# Nanobody variants against a putative zinc ribbon domain-containing protein

Target, a putative zinc ribbon domain-containing protein or one domain of it: MEEKYCQSCGMPMGKTDELYGTEKSGSKSKDYCLYCYESGQFTANVSMDEMIEICVPHMANADSGMTAEEARKMMQQFFPMLKRWQ

Starting nanobody: EVQLVESGGGLVQAGGSLRLSCAASGFTVSFFVMGWYRQAPGKQRVVVASIWPLGVTNYSNSVKGRFTISRDNAKNTVYLQMNSLKPEDTAVYYCAKIHIAPRIDPPEYRYYWGQGTQVTVSS

Backbone model:
Amino acid sequence: MEEKYCQSCGMPMGKTDELYGTEKSGSKSKDYCLYCYESGQFTANVSMDEMIEICVPHMANADSGMTAEEARKMMQQFFPMLKRWQ
Amino acid sequence: EVQLVESGGGLVQAGGSLRLSCAASGFTVSFFVMGWYRQAPGKQRVVVASIWPLGVTNYSNSVKGRFTISRDNAKNTVYLQMNSLKPEDTAVYYCAKIHIAPRIDPPEYRYYWGQGTQVTVSS
Repeated sequence: MEEKYCQSCGMPMGKTDELYGTEKSGSKSKDYCLYCYESGQFTANVSMDEMIEICVPHMANADSGMTAEEARKMMQQFFPMLKRWQ
Repeated sequence: EVQLVESGGGLVQAGGSLRLSCAASGFTVSFFVMGWYRQAPGKQRVVVASIWPLGVTNYSNSVKGRFTISRDNAKNTVYLQMNSLKPEDTAVYYCAKIHIAPRIDPPEYRYYWGQGTQVTVSS
């Protein structure tokens, strides 16, 4: 099974369904992770730029070697490709 | 399953060039953030270059202007062209699929790594 990434925040969701969000029926989402999508609804009513700011500190850390400004700039170019923000 | 296989390392004299390859399977490289990392003996692994789905690239200051990350979507492969090599570039180089998340995850989920390829730059 090919690994997908969340169409809201860009998070890789792995090869199992454990990181996928849920539809109202309880079935697993095809597009969104559990942190972004639950029971058929997005868990936060945020703009694309607000979602970027949520993700920036988790990518811009000592392990990544990337600054917050670099991560934000890159996400501002990447996130418009995601289904949620089109 | 996700697999990343690095190749192209070796011994090279200072000022020389090498091209590293990272063959990926189990996902499509153009849809993900891909990076090259390196680990010198006794040091932590650090990112030196990344390429994002739109083709925008990022480089650490220590390699900017000398290294170029690129990808070939038809071969599902990411490359690192390393020019003007210095002894300080000696390290094991790893290809990585970089994790973006809306929260902090355990460290073992932040990156998927290959086995690495050794680059040794002699003076």

The target site combined a largely hydrophobic helical surface, including M59, M74, M75 and F78, with loops bearing E3, C9 to P12, Y35 and S64 to M66. The nanobody's CDR2 lay against the helices, CDR1 met the N-terminal loop, and CDR3 spanned both. Numbering is sequential along each chain and follows no antibody scheme. All structures and changes in binding were computed, not measured.

## Trial 1: I100P

Binder I100, in CDR3, rested against target C55, M59 and F78. With I100P in place, the binder was predicted to fall far short of the starting design. No reliable pose emerged. Proline probably reached less of this hydrophobic patch and constrained the loop.

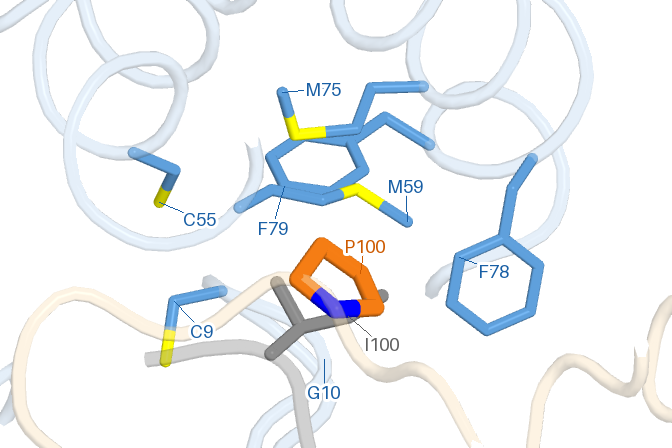
I100P with target C55, M59 and F78, showing the old side chain in gray, the new one in orange and target residues in blue. These views use one predicted model apiece and draw its polar contacts as dashes; the discussion ignores those that don't recur across predictions.

## Trial 2: K97Y

K97, in CDR3, formed a salt bridge with target E3 and touched P12. K97Y was a large predicted loss for binding. The variant could not be placed with confidence, but losing the charge that paired with E3 was a plausible cause.

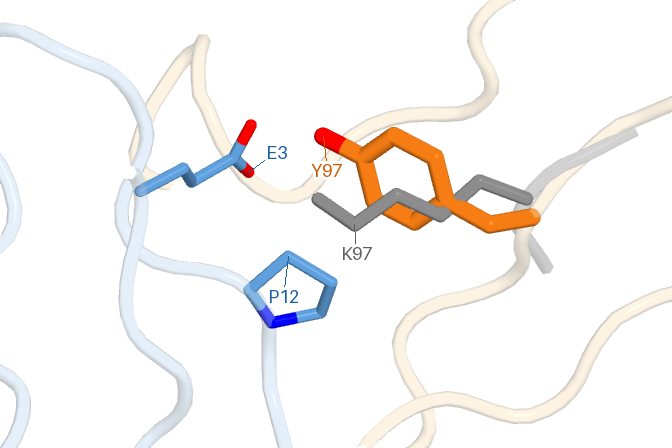
K97Y laid onto the earlier design's pose, with target E3 and P12.

## Trial 3: S50V+P53W+Y112R

In CDR2, S50 grazed target M66 and P53 lay against target F78, while Y112 in CDR3 had no steady partner. If these replacements were made, binding would be expected to suffer severely. The pose was uncertain. Tryptophan may have crowded target F78, though its effect was not isolated.

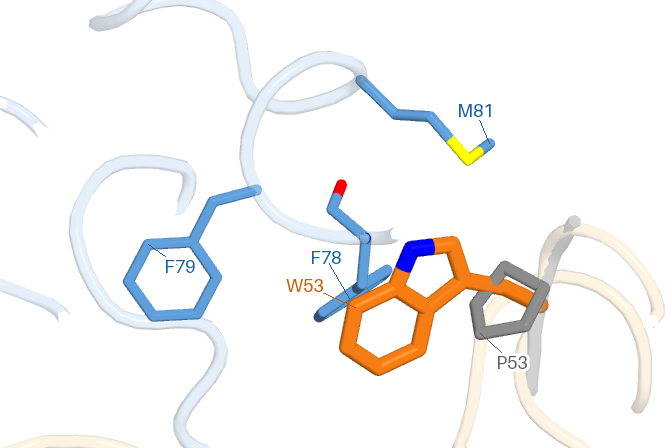
P53W laid onto the earlier design's pose, with target F78, F79 and M81.

## Trial 4: T57M+I100F

T57, in CDR2, skimmed target M74, and binder I100 met target C55, M59 and F78. With T57M+I100F in place, predicted engagement of the target was worse than with the starting design. No dependable pose was found. A rigid ring may have fitted the patch less well than isoleucine, but either replacement could have been responsible.

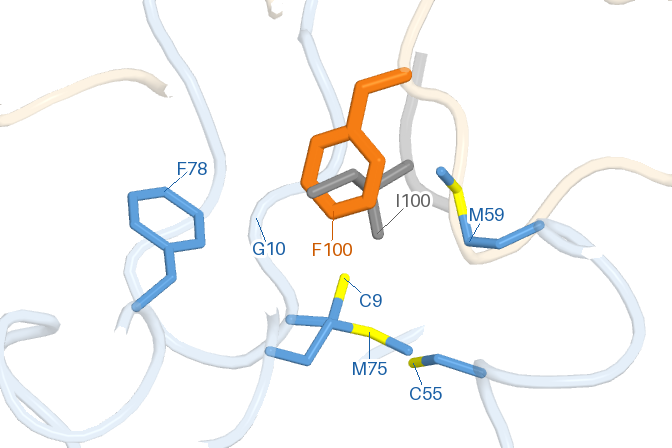
I100F with target C55, M59, M75 and F78.

## Trial 5: V56H+T57W

V56, in CDR2, contacted target M74 and Q77, while its neighbor T57 only brushed M74. The variant's predicted affinity was far lower than that of the starting design. Its placement was unresolved, although two larger side chains might have been hard to fit against the helix.

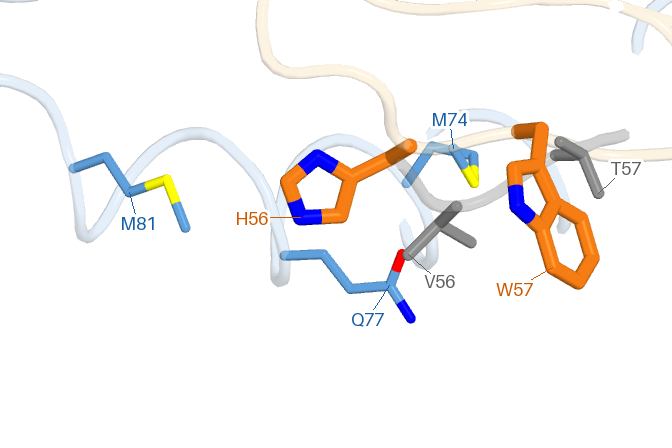
V56H+T57W with target M74, Q77 and M81.

## Trial 6: F32Y+N58Y+I104P

F32 in CDR1 lay against target K4, Y5 and P12. N58 in CDR2 scarcely reached target M66 and E70, and I104 in CDR3 met target H58. With all three replacements in place, the binder was predicted to outperform the start, and it became the best design so far.

Y32 hydrogen-bonded to target E3 and still touched P12. Y58 hydrogen-bonded to target E70 and rested against E70 and M74. P104 stayed on target H58, and binder I100 gained contact with target M75. Pairing tyrosine hydroxyls with carboxylates probably helped, though no replacement was tested alone.

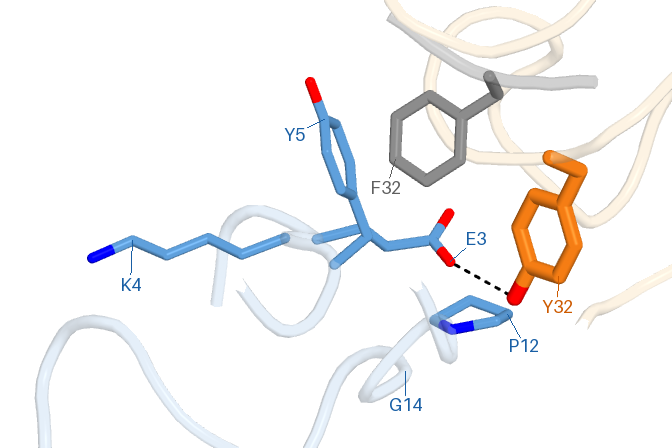
F32Y with target E3, K4, Y5 and P12.

## Trial 7: Y58K+H99M

Binder Y58 hydrogen-bonded to target E70 and covered M74, while H99 in CDR3 touched target P12. Y58K+H99M was a large loss for modelled binding. No pose could be trusted. Lysine could in principle pair with E70, but may have been a poor substitute for the ring, and H99M may also have contributed.

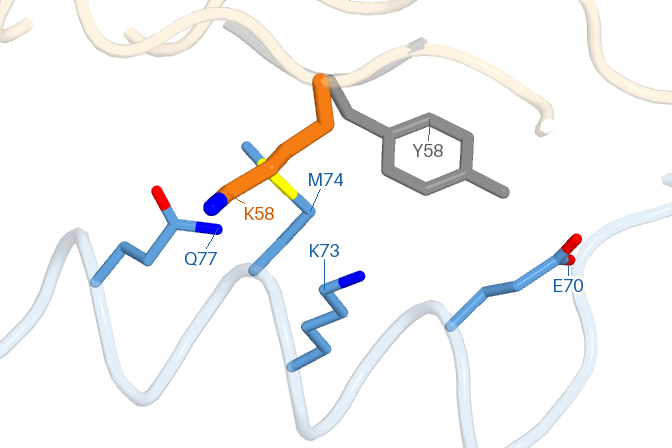
Y58K laid onto the earlier design's pose, with target E70, K73 and M74.

## Trial 8: L54W

Binder L54, in CDR2, leaned on target M81. If L54W were made, binding would be badly compromised, according to the prediction. The variant had no well-defined pose, and the indole was perhaps too bulky for the space leucine occupied.

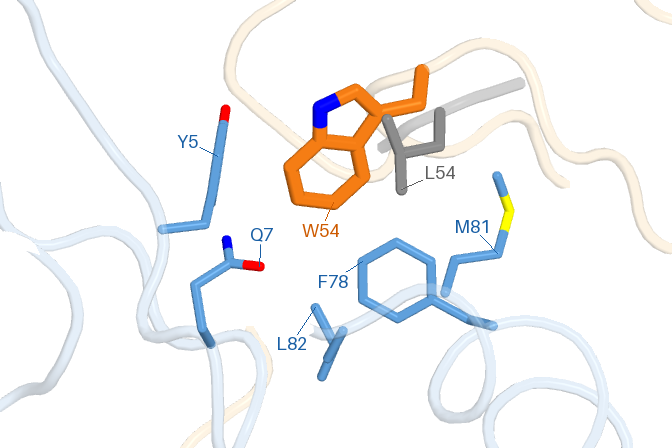
L54W with target Y5, F78, M81 and L82.

## Trial 9: F31S+A101S

F31 in CDR1 lay across target E3, K4 and Y5, and A101 in CDR3 touched target M11. With F31S+A101S in place, the target was predicted to be engaged better than by the best design so far. Both replacements were carried forward.

S31 hydrogen-bonded to the backbone of target E3, binder T28 came into contact with E3, and S101 remained against target M11. A small polar residue may have suited this charged stretch better than phenylalanine, although the two replacements were not separated.

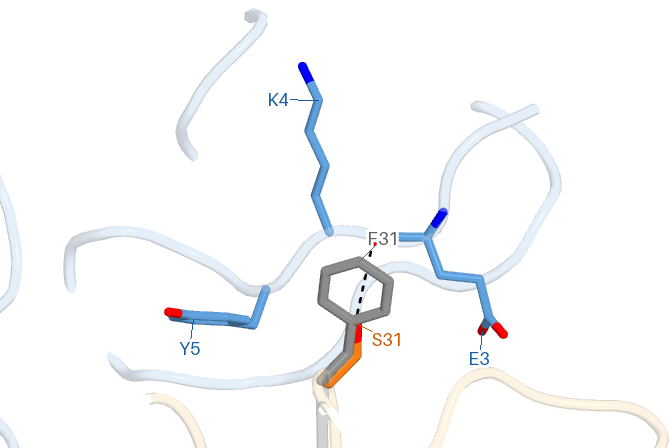
F31S with target E3, K4 and Y5.

## Trial 10: S101T+P104T

In CDR3, S101 contacted target M11 and P104 contacted target H58. The variant's computed affinity seemed about the same as that of the best design so far, and it was not kept. T101 touched both target residues, T104 only grazed H58, and binder V33 lost contact with target M59. Small gains and losses may have cancelled.

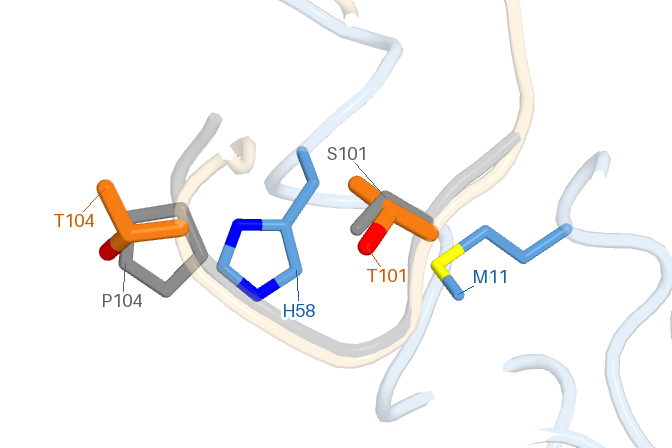
S101T+P104T with target M11 and H58.

## Trial 11: Y32M+I100Y+Y111S

Binder Y32 hydrogen-bonded to target E3 and touched P12. In CDR3, I100 met target G10, C55 and F78, and Y111 met target D63 and S64. With these replacements in place, the binder was predicted to underperform the best design so far.

M32 kept only target P12, and S111 had no steady contact. Y100 hydrogen-bonded to the backbone of target C9 and G10 but left F78. The new bonds apparently did not offset the losses, whose separate costs were unknown.

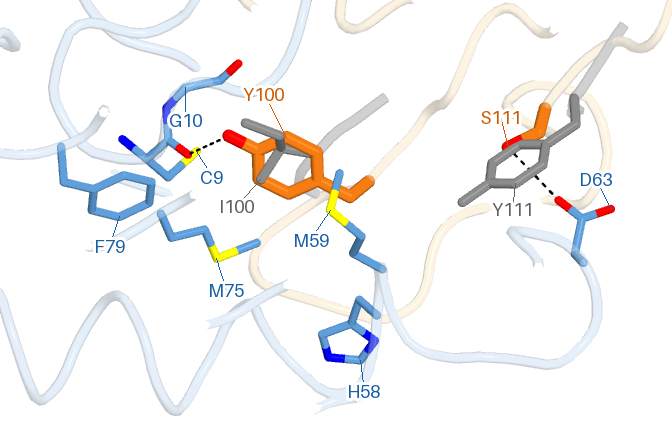
I100Y+Y111S with target C9, G10, M59, D63 and M75.

## Trial 12: T57Q+I100L+R103K

Binder T57 brushed target M74, I100 sat against target G10, C55 and F78, and R103 in CDR3 lay on target Y35. T57Q+I100L+R103K was a predicted loss for binding. Q57 and K103 kept the same partners, while L100 exchanged target C55 for M59 and M75. These contacts did not clearly explain the loss.

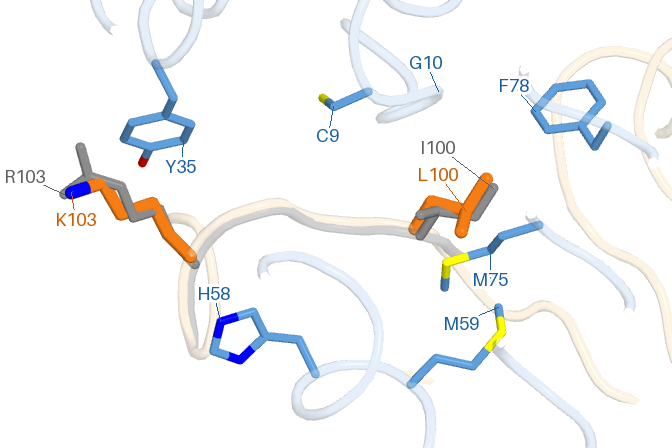
I100L+R103K with target G10, Y35, M59, M75 and F78.

## Trial 13: R103Y

Binder R103 rested on target Y35. If R103Y were made, binding would be expected to weaken greatly. Y103 still met Y35, while binder I98 gained target M59 and binder Y109 lost target L19. Arginine's charge or flexibility may have mattered, but the contacts left the size of the drop unexplained.

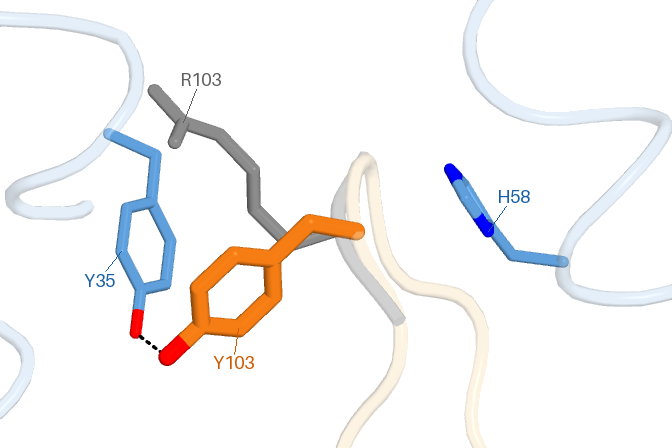
R103Y with target Y35 and H58.

## Trial 14: S30F+Y58R

S30 in CDR1 had no steady partner, whereas binder Y58 hydrogen-bonded to target E70 and touched M74. With S30F+Y58R in place, modelled engagement was far worse than with the best design so far.

F30 hardly reached target Y5. R58 kept target M74 but lost E70 and sat near the positive charge of target K73. The missing hydrogen bond and charge repulsion were likely causes, though S30F could not be excluded.

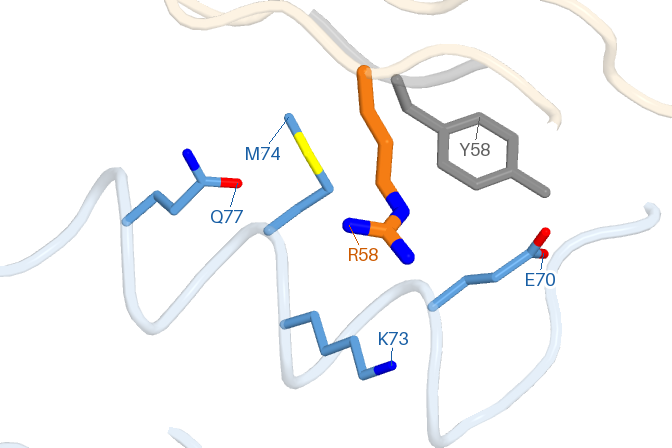
Y58R with target E70, K73 and M74.

## Trial 15: P102F+R103E

P102, in CDR3, nestled against target C9, M11 and Y35, and binder R103 shared Y35. The variant's predicted affinity was much lower than that of the best design so far.

F102 left target M11, reached target C36, A44, M51 and I54, and made a backbone hydrogen bond to target H58. E103 stayed on target Y35. The broader contact may have come at the expense of the loop shape that proline supported, or been outweighed by the charge reversal.

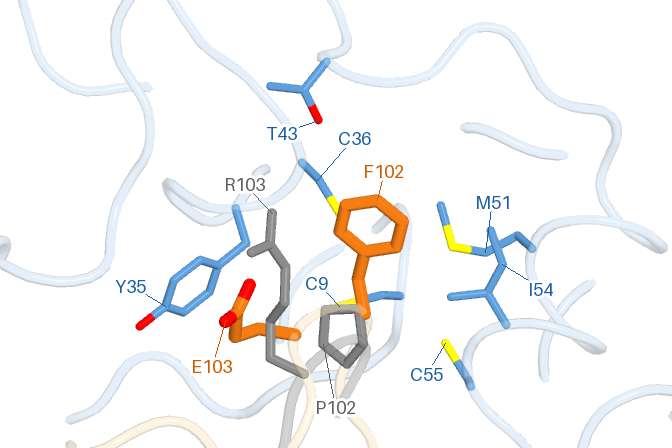
P102F+R103E with target C9, Y35, C36, M51 and I54.

## Trial 16: H99P

H99, in CDR3, touched target P12. With H99P in place, the binder was predicted to outperform the best design so far by a wide margin, and the replacement was carried forward.

P99 itself only skimmed target H58 and M59. Binder I98 gained target M59 as binder V33 lost it. In the framework, V47 formed a backbone-to-backbone hydrogen bond with target G65, and Y37 gave up its hydrogen bond and packing with target S64 to rest on G65. Proline may have stabilized a CDR3 shape that seated the wider interface better.

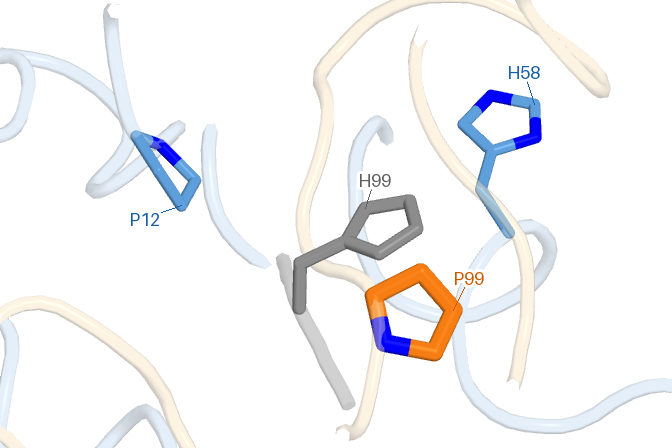
H99P with target P12 and H58.

## Trial 17: W52L+P53W+Y111Q

In CDR2, W52 lay among target M59, M74, M75 and F78, and P53 met target Y5 and F78. Binder Y111 hydrogen-bonded to the backbone of target M59 and touched S64. The combination was a large predicted loss for binding. No credible pose resulted. Removing the broad indole from the methionine cluster was a plausible cause, though all three replacements could have contributed.

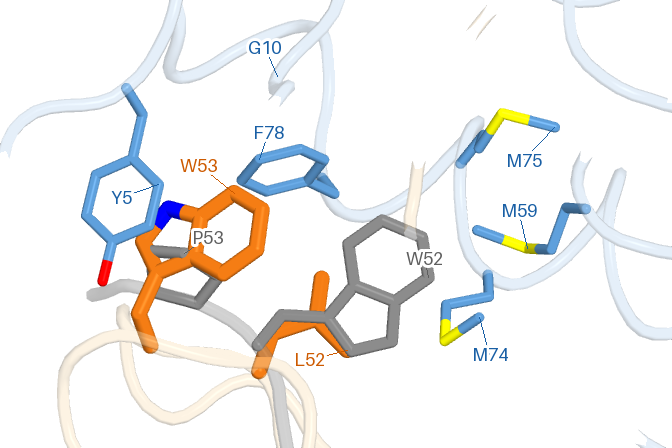
W52L+P53W with target Y5, M59, M74, M75 and F78.

## Trial 18: P53Y+I100P

Binder P53 contacted target Y5 and F78, and I100 reached target G10, M59, M75 and F79. If P53Y+I100P were made, predicted binding would be severely compromised.

Y53 kept its partners and added a hydrogen bond to the backbone of target G10, but P100 touched only G10. Binder T28 and S31 also lost their hydrogen bonds to target E3. Vacating the hydrophobic patch probably hurt, consistent with I100P alone in trial 1.

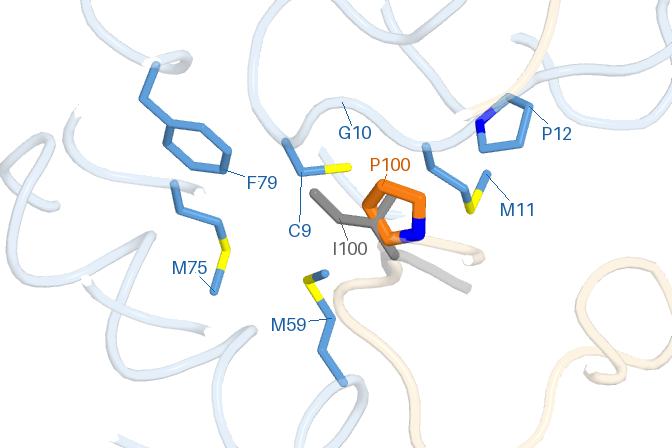
I100P with target G10, M59, M75 and F79.

## F31S+F32Y+N58Y+H99P+A101S+I104P

The best design overall came from trial 16 and included the replacements from trials 6 and 9. It was predicted to bind far better than the start, with a confidently modelled interface.

Final sequence: EVQLVESGGGLVQAGGSLRLSCAASGFTVSSYVMGWYRQAPGKQRVVVASIWPLGVTYYSNSVKGRFTISRDNAKNTVYLQMNSLKPEDTAVYYCAKIPISPRPDPPEYRYYWGQGTQVTVSS

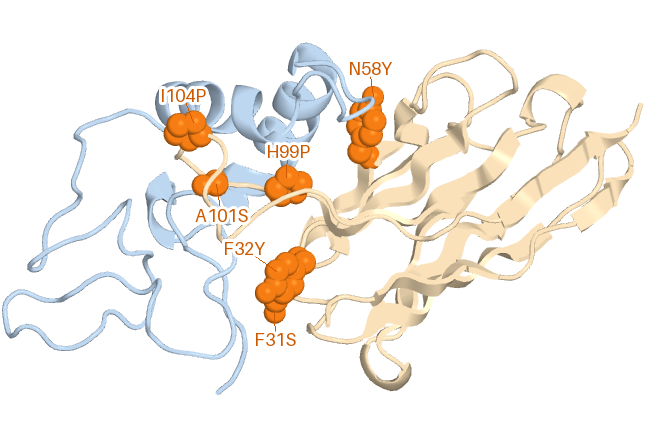
The whole final complex, with the target in pale blue, the binder in pale orange and side chains that differ from the start as orange spheres.

## What the predictions favored

The predictions favored hydrophobic side chains on the target's methionine-rich helices: tryptophan at binder position 52 and isoleucine at 100, flanked by P53, L54 and V56. Around them, binder hydroxyl groups suited the acidic residues, with T28, S31 and Y32 at target E3 and Y58 at target E70. In CDR3, proline at 99 gave the only gain traced to a single replacement, while K97, P102 and R103 were best retained. Positions 101 and 104 together tolerated threonine.

Single replacements argued against proline at binder position 100, tryptophan at 54, and tyrosine at 97 or 103. Combined replacements argued, less firmly, against positive charge at 58, leucine at 52, other substitutes for I100, and aromatic side chains at 53, 56, 57 or 102. Added contacts often accompanied weaker predicted binding, so the favored design kept its hydrophobic center intact, with hydrogen bonds around the rim.